# Reading an antibody interface with the TrkA RCK domain

The target is the RCK C-terminal domain of Trk system potassium uptake protein TrkA homolog 2 from Methanosarcina mazei: IDAEMFAGGKVQMMEFAIRPDNRLVGKRMQDIELEDCCIVSAIFRNNDIIIPHGDDFIKANDHMVVVGKPRAMADLENVFGN

The starting binder is an antibody Fv: VH: QVQLQESGPGLVKPSETLSLTCTVSGFLRNPGYIHWVRQAPGKGLEWLGVIDSGGGTVYNTPFTSRLTISVDTSKNQFSLKLSSVTAADTAVYYCAREWLAVIEHWGQGTLVTVSS VL: EIVLTQSPDFQSVTPKEKVTITCRASQSVGKDLHWYQQKPDQSPKLLIKHASRLHSGIPSRFSGSGSGTDFTLTINSLEAEDAATYYCQQDYSDEDTFGQGTKLEIK

Predicted starting complex, target first:
């Protein structure tokens, strides 16, 4: 899992891989409850880069690039993990 | 669902150490940040400190000389120790878990009375 | 230390009326200000996060506004079950603080 820090350590970017059996597969981006801490900034899918919108679906083997508060990143393992 | 349960003695003598345990369950990988907050009878909420699962802590400044918050990662148990207690430390003690950077899940609280 | 001062300390209110509670921070906390409800003998319950975001499961009669130093919690048609003590809380700094609380009672 890759991590980058920005803004004097106040913002972090991390990448999460979506396993085929993940319960998020088939859900839309708007249905992921990330609150105000974090946003999915990009999806890597089949060598393509997708800038997601609310109606975009999560597919197996997607890599979610998430930007947000560093303190929330540990919880994102519980959101995107299986 | 995430569940937090405080436990420990309800009565502590003055000058002794108050010791409480918070058991956290219902999470997939990481219990997250655990806060301790207390509330004296009839009074407001007072934040004591926070610990991450790796043991990093931040304490409320007036308590830094008396307060220790720790974690036993093998049991997902978080501990609070407050030394040299007085009657002013009588309170309901809560543990609470952050979710996405906001304190969301609270235990039921446990009353600790400091009395001779 | 960031001090949060709520107003009023206590209010006796009639059902169905609009209630406004304020929270003032001693220095800017951006939008890192959250509201909790605590009923007698219960744990606090998250209502509003990040100044204005309604927490999941909280009735829409609750709303929050503000940024920086001045924040407001509004109940737009008070129900009897809303009798409780309300706290604001900031986590902008490393050390969290709570306001002193506002107790609402039903007339």
């Amino acid at each position: 899992i890759d991590a980058e820090m920005f803004a004097g350590g106040k913002v972090q970017m991390m990448e999460f891989a979506i396993r085929p059996d993940n319960r998020l597969v088939g859900k839309r981006m708007q249905d992921i409850e990330l609150e105000d801490c974090c946003i999915v900034s990009a999806i890597f899918r089949n060598n393509d880069i997708i800038i997601p919108h609310g109606d975009d679906f999560i597919k197996a083997n997607d890599h979610m690039v998430v930007v947000g508060k560093p303190r929330a990143m540990a919880d994102l393992e519980n959101v995107f993990g299986n | 669902q995430v569940q937090l349960q405080e436990s420990g003695p309800g009565l502590v003598k003055p000058s002794e150490t108050l010791s409480l345990t918070c058991t956290v369950s219902g999470f997939l990988r990481n219990p997250g940040y655990i806060h301790w907050v207390r509330q004296a009878p009839g009074k407001g909420l007072e934040w004591l400190g926070v610990i991450d699962s790796g043991g990093g802590t931040v304490y409320n400044t007036p308590f830094t000389s008396r307060l220790t918050i720790s974690v036993d990662t093998s049991k997902n148990q978080f501990s609070l120790k407050l030394s040299s207690v007085t009657a002013a430390d009588t309170a309901v003690y809560y543990c609470a878990r952050e979710w996405l950077a906001v304190i969301e899940h609270w235990g039921q609280g446990t009353l600790v009375t400091v009395s001779s | 230390e960031i001090v949060l001062t709520q107003s009023p300390d206590f209010q006796s209110v009639t059902p169905k009326e609009k209630v406004t509670i304020t929270c003032r921070a001693s220095q800017s906390v951006g939008k890192d200000l959250h509201w909790y409800q605590q009923k007698p003998d219960q744990s606090p319950k998250l209502l509003i996060k990040h100044a204005s975001r309604l927490h999941s499961g909280i009735p829409s009669r609750f709303s929050g506004s503000g940024s920086g130093t001045d924040f407001t919690l509004t109940i737009n048609s008070l129900e009897a079950e809303d009798a409780a003590t309300y706290y604001c809380q900031q986590d902008y700094s490393d050390e969290d603080t709570f306001g002193q609380g506002t107790k609402l009672e039903i007339k």

The site on the target includes an acidic loop around Glu35 and Asp36, the basic residues Lys69 and Arg71, and a helix face running from Arg71 to Val79. Residues are numbered sequentially along each chain, not by an antibody scheme. All structures and binding changes here are computed predictions, not measurements. Each variant is compared with the parent sequence, meaning the best design so far.

## The acidic loop and the helix face

Q: What does light-chain Arg53Lys do?

A: The modelled interface stays about level, and the mutation is not kept. Arginine forms a salt bridge with target Asp36, while lysine pairs with neighbouring Glu35. One charge pair appears to stand in for the other.

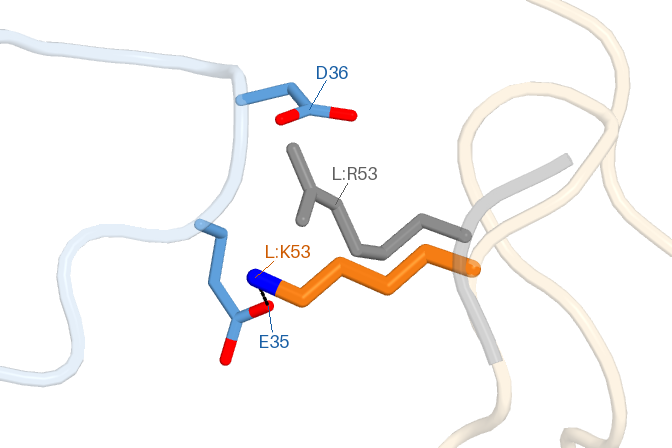
Light-chain Arg53Lys beside target Glu35 and Asp36, with the old side chain gray, the new one orange and target residues blue. Here and below, any dashes link polar atoms that lie close in one sampled model; the description keeps to bonds found in a majority of the models.

Q: How does heavy-chain Arg29Leu + Ala101Ser fare?

A: There is little predicted change, so the parent sequence stands. Leucine preserves both the packing against target Glu77 and the backbone hydrogen bond to Asn78. Serine, like alanine, only grazes the target.

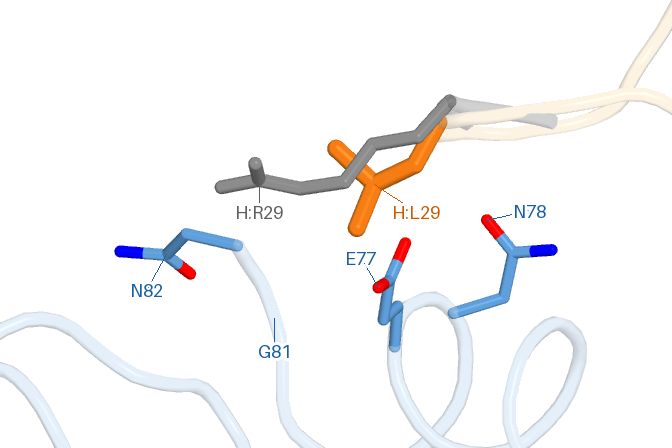
Heavy-chain Arg29Leu near target Glu77 and Asn78.

Q: What follows from heavy-chain Val50Trp + Trp99His?

A: Neither a predicted gain nor a loss. The new tryptophan rests against target Arg71, which valine hardly reaches, while histidine gives up most of the old tryptophan's contact with Asp75, Asn78 and Val79. The effects may cancel, and neither mutation is kept.

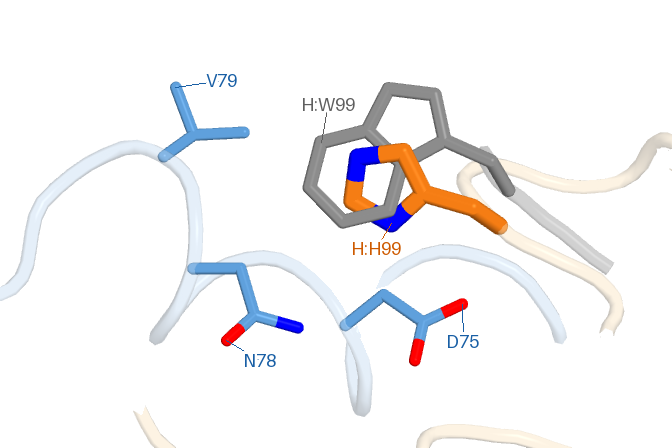
Heavy-chain Trp99His with target Asp75, Asn78 and Val79.

Q: What about heavy-chain Arg29Tyr + Ala101Val?

A: The modelled interface improves, and this variant becomes the parent sequence. Tyrosine retains arginine's contacts, adds packing against target Asn78 and Gly81, and hydrogen-bonds to the Asn82 backbone. Valine, larger than alanine, settles against target Arg71 and Ala72. Both plausibly improve the fit, but this variant cannot separate their contributions.

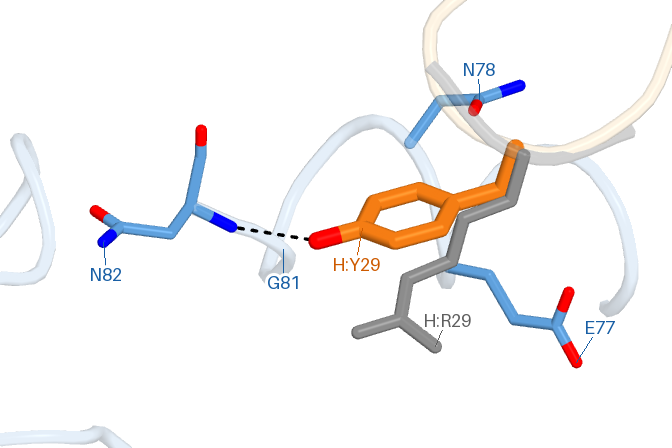
Heavy-chain Arg29Tyr with target Glu77, Asn78, Gly81 and Asn82.

## The CDR1 loops and their neighbours

Q: Does light-chain Lys31Asn make a difference?

A: The prediction hardly moves, and the parent sequence stays. Neither side chain holds a lasting contact with the target, which may explain the indifference, although some contacts shift elsewhere.

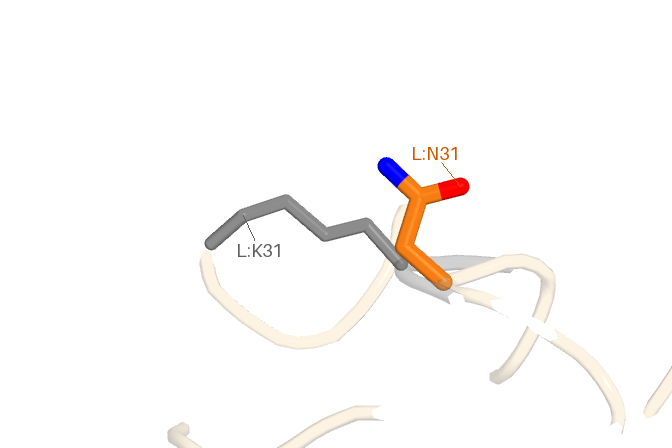
Light-chain Lys31Asn, with no target residue close enough to draw.

Q: What happens with heavy-chain Asn30Lys + Val101Ala?

A: A slight predicted loss rules it out. Lysine leans on target Asn78 instead of making asparagine's hydrogen bonds to Glu77 and the Ala74 backbone. Alanine surrenders valine's packing against target Arg71 and Ala72. Either change could account for the cost.

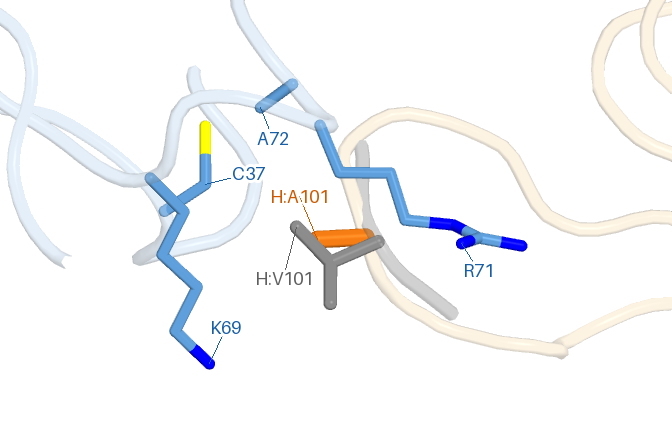
Heavy-chain Val101Ala near target Cys37, Lys69, Arg71 and Ala72.

Q: And heavy-chain Asn30Lys + light-chain Arg53Lys?

A: This pair is roughly neutral in the model and is not adopted. Heavy-chain Lys30 trades asparagine's hydrogen bonds for a salt bridge to target Glu77 and a backbone hydrogen bond to Asn78. Light-chain Lys53 preserves the bridge to target Asp36. The link between heavy-chain Arg97 and target Asp75 disappears without an evident net penalty.

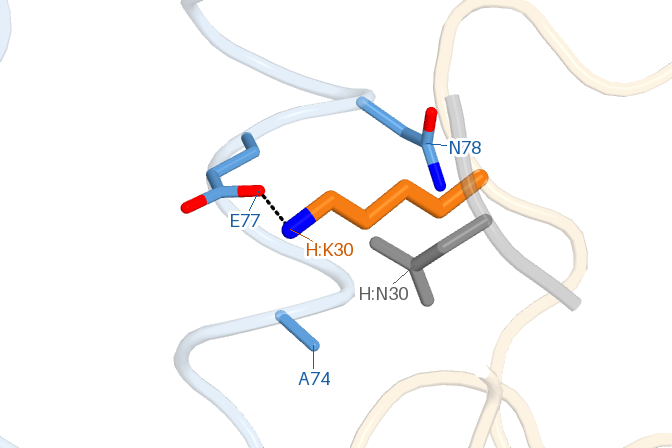
Heavy-chain Asn30Lys beside target Ala74, Glu77 and Asn78.

Q: Where does heavy-chain Tyr29Gln + Arg97Ile lead?

A: The modelled interface deteriorates, so the parent sequence remains. Glutamine engages only target Glu77, where tyrosine reaches as far as Asn82, and isoleucine cannot replace the salt bridge to Asp75. Earlier neutral variants also lose that bridge, so its absence may not be the whole explanation.

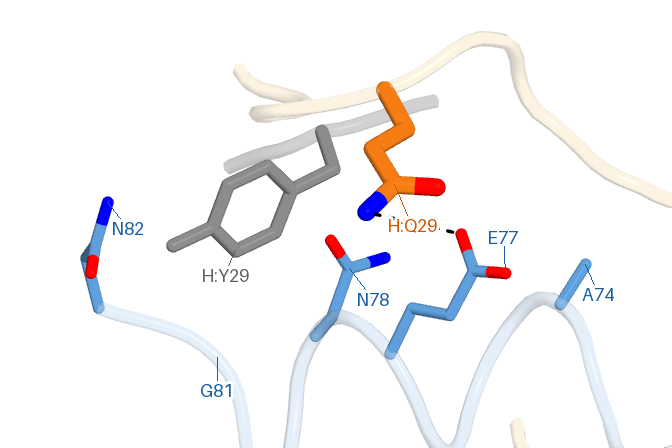
Heavy-chain Tyr29Gln with target Glu77, Asn78, Gly81 and Asn82.

Q: What is the effect of heavy-chain Tyr29Arg + light-chain Lys31Asn?

A: It is a predicted loss, and the pair is dropped. Arginine keeps contact with target Glu77 and Asn78 but lacks tyrosine's hold on Gly81 and Asn82. The light-chain position still has no stable contact and its mutation is neutral alone, which points to the missing tyrosine in this background.

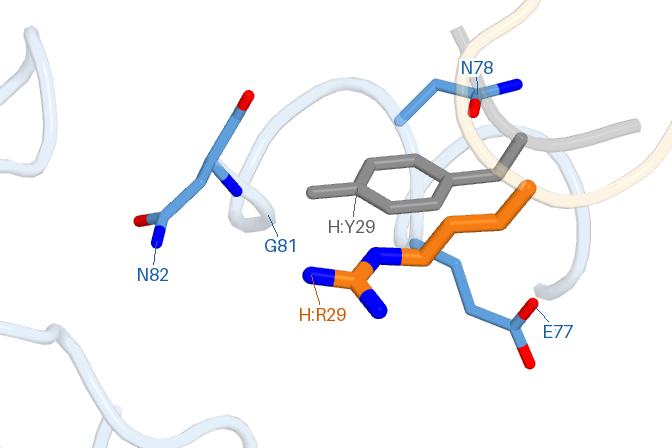
Heavy-chain Tyr29Arg near target Glu77, Asn78, Gly81 and Asn82.

## Around target Arg71

Q: How does the model respond to heavy-chain Asn30Leu + Glu98Gln?

A: With a large predicted loss, so neither is kept. Leucine cannot make asparagine's side-chain hydrogen bonds to target Ala74 and Glu77, and glutamine lacks the charge that pairs with Arg71. The variant cannot be placed reliably on the target, so its new contacts are unknown.

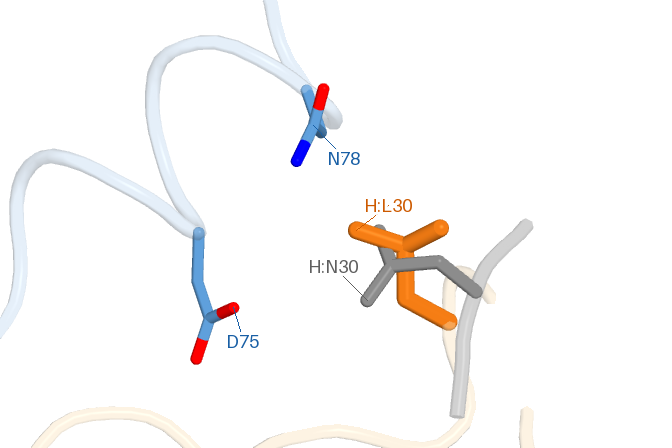
Heavy-chain Asn30Leu near target Asp75 and Asn78, with the old binder laid onto the new pose.

Q: What comes of light-chain Lys31Asn + Asp91Tyr?

A: A slight predicted gain makes this the new parent sequence. Neither old residue engages the target consistently. Now asparagine brushes target Lys69, and tyrosine makes a backbone hydrogen bond to Arg71. Since the asparagine alone is neutral, tyrosine probably supplies or enables the benefit. Meanwhile, heavy-chain Tyr29 shifts from target Glu77 and Gly81 toward Val79.

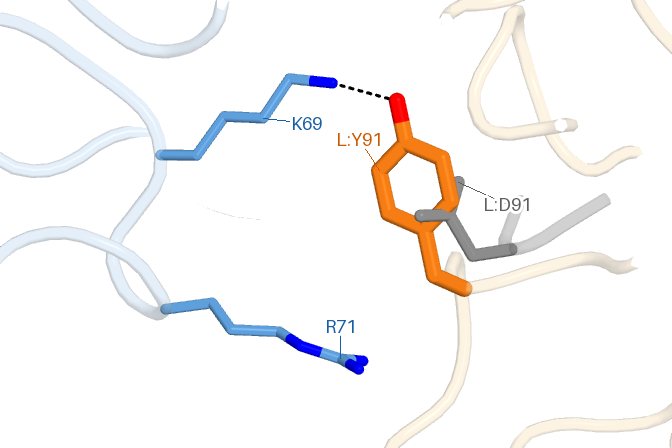
Light-chain Asp91Tyr beside target Lys69 and Arg71.

## The helix end and adjoining loops

Q: What does heavy-chain Tyr29Arg do in this background?

A: The modelled interface improves, and arginine is carried forward. Tyrosine lies against target Asn78 and Val79, whereas arginine contacts Asn78, hydrogen-bonds to its backbone and meets Arg23 despite their like charges. Heavy-chain Leu100 also gains packing against target Leu34, Glu35 and Val79. Only light-chain Tyr91 distinguishes this sequence from the earlier, unfavorable return to arginine, so the preference seems to depend on how the whole binder sits.

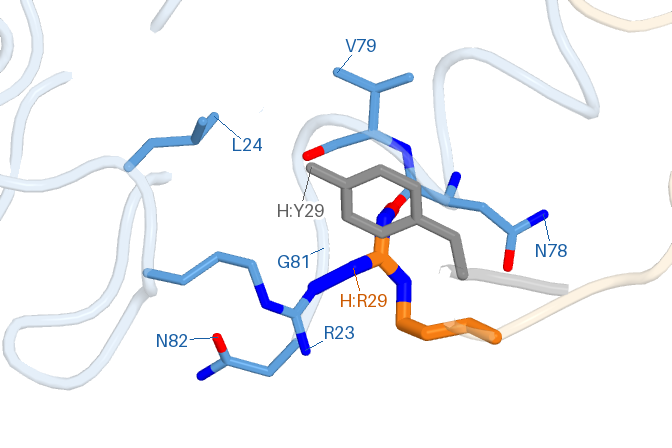
Heavy-chain Tyr29Arg with target Arg23, Asn78 and Val79.

Q: How does heavy-chain Arg29Tyr + Tyr33Arg compare?

A: It is about even in the model, leaving the parent sequence in place. Heavy-chain Tyr29 covers target Arg23, Asn78 and Val79 without arginine's hydrogen bond. Heavy-chain Arg33 replaces a glancing contact with a positive charge near target Arg71, so one possible repulsion is exchanged for another.

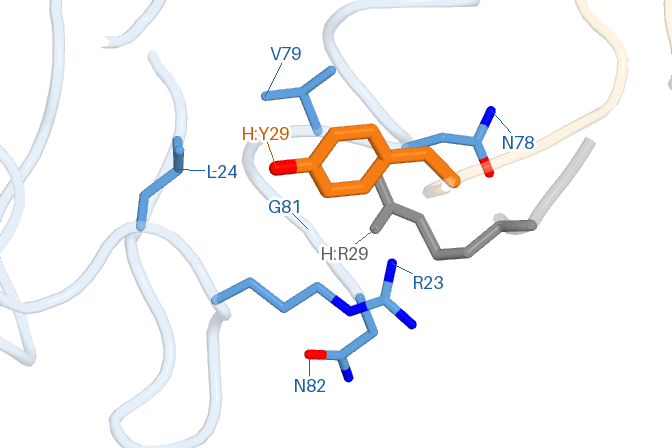
Heavy-chain Arg29Tyr near target Arg23, Asn78 and Val79.

Q: What about heavy-chain Arg29Tyr + light-chain Arg53His?

A: The modelled interface holds steady, and the pair is set aside. Tyrosine again trades the hydrogen bond to target Asn78 for contact with Val79. Histidine holds target Asp36 by a hydrogen bond instead of a salt bridge. New contacts between heavy-chain Leu28 and target Arg23 may compensate.

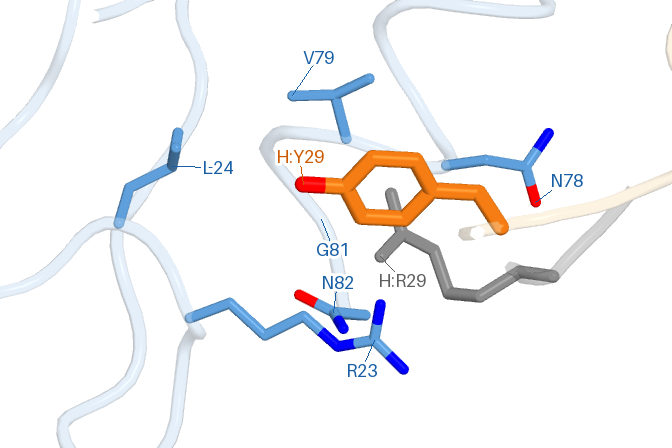
Heavy-chain Arg29Tyr beside target Arg23, Leu24, Asn78 and Val79.

Q: And heavy-chain Arg29Tyr + Ile34Val?

A: This variant brings a predicted loss and is discarded. Tyrosine touches target Arg23 and Val79 but loses Asn78, while heavy-chain Leu100 sheds some packing. Neither isoleucine nor valine has a stable target contact. Similar shifts occur in neutral variants, so the contacts do not fully explain the result.

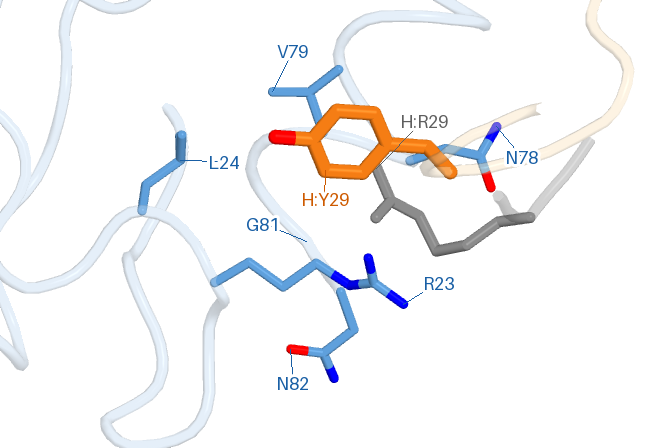
Heavy-chain Arg29Tyr with target Arg23, Asn78 and Val79.

## CDR-H3 and the surrounding loops

Q: What does heavy-chain Trp99Arg do?

A: The modelled interface deteriorates sharply, and tryptophan stays. Its broad ring lies against target Asp75 and Val79, whereas arginine merely skims these and the nearby Glu33 and Glu35. A positive charge near acids apparently cannot replace that fit. Histidine is tolerated earlier with little packing, but in another background and with a second mutation.

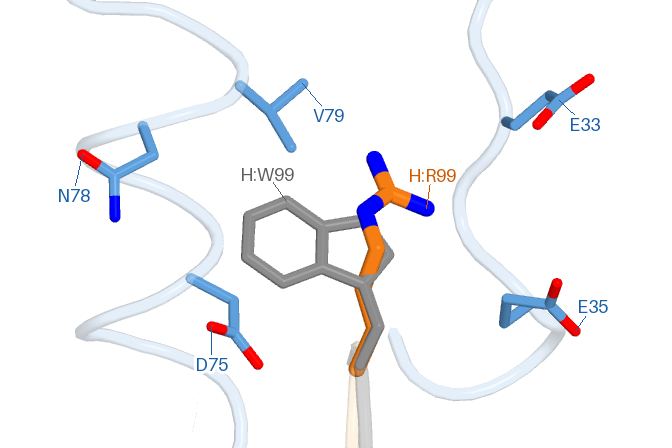
Heavy-chain Trp99Arg among target Glu33, Glu35, Asp75 and Val79.

Q: What results from heavy-chain Arg29Tyr + Ser53Gly?

A: No clear predicted change, so the parent sequence continues. Tyrosine sits against target Asn78 and Val79, giving up arginine's hydrogen bond and its contact with Arg23. Neither serine nor glycine engages the target, and the contacts leave the tie unexplained.

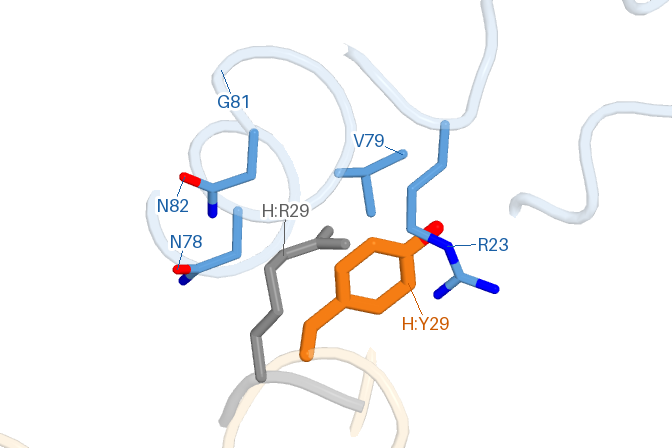
Heavy-chain Arg29Tyr alongside target Arg23, Asn78 and Val79.

Q: How does heavy-chain Tyr33Arg + light-chain Arg53His fare?

A: The modelled interface deteriorates slightly, and neither is kept. Arginine brings a like charge toward target Arg71, which tyrosine only grazes, and histidine exchanges the Asp36 salt bridge for a hydrogen bond. Each appears earlier in a neutral pair, so small electrostatic costs may be adding up.

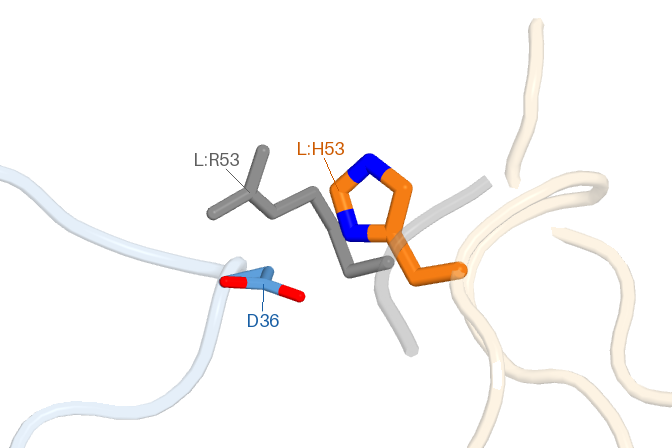
Light-chain Arg53His beside target Asp36.

Q: What happens with heavy-chain Glu98Leu + Val101Ala?

A: The predicted loss is large, and the variant is rejected. Leucine removes the charge paired with target Arg71, and alanine shortens the side chain resting on Arg71 and Ala72. No reliable pose emerges. Both variants lacking heavy-chain Glu98 behave this way, suggesting that its salt bridge is an anchor, although it is never mutated alone.

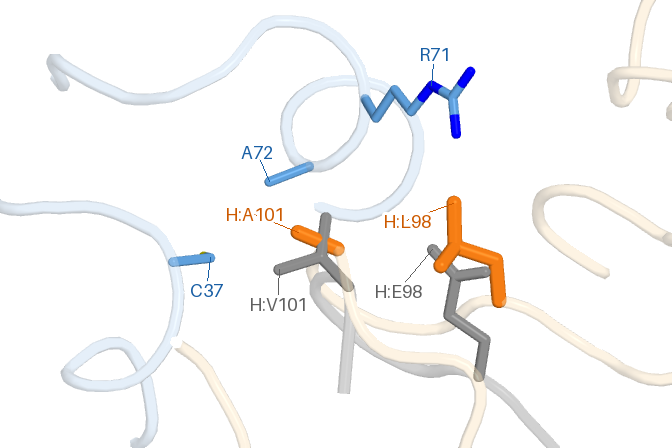
Heavy-chain Glu98Leu + Val101Ala near target Cys37, Arg71 and Ala72.

## The whole interface

The best design carries heavy-chain Ala101Val and light-chain Lys31Asn + Asp91Tyr, with heavy-chain Arg29 restored: VH: QVQLQESGPGLVKPSETLSLTCTVSGFLRNPGYIHWVRQAPGKGLEWLGVIDSGGGTVYNTPFTSRLTISVDTSKNQFSLKLSSVTAADTAVYYCAREWLVVIEHWGQGTLVTVSS VL: EIVLTQSPDFQSVTPKEKVTITCRASQSVGNDLHWYQQKPDQSPKLLIKHASRLHSGIPSRFSGSGSGTDFTLTINSLEAEDAATYYCQQYYSDEDTFGQGTKLEIK

It shows a large predicted gain over the start, with moderate confidence in the modelled interface.

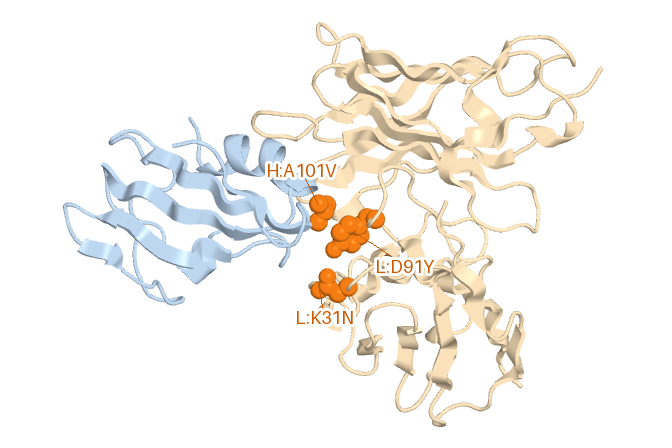
The final complex, with the target pale blue, the binder pale orange and side chains that differ from the start as orange spheres.

The predictions favor matching each charged patch of the target. Heavy-chain Glu98 and light-chain Asp96 pair with target Arg71, and light-chain Asp32 pairs with target Lys69. Light-chain Tyr91 contacts both basic residues, while light-chain Asn31 hydrogen-bonds to the lysine. At target Glu35 and Asp36, light-chain Lys49 and Arg53 supply positive charge, with the latter position also accepting lysine.

Between these patches, the model favors nonpolar bulk: heavy-chain Trp99 on the target helix, heavy-chain Leu100 spanning helix and acidic loop, and heavy-chain Val101 against target Arg71 and Ala72. Heavy-chain position 29 suits a large side chain that both packs and hydrogen-bonds, with the choice of arginine or tyrosine depending on the rest of the binder.

The predictions argue most strongly against arginine at heavy-chain position 99 and against variants that remove the acid at heavy-chain position 98. More tentatively, they discourage shrinking heavy-chain Val101 or placing a positive charge beside target Arg71.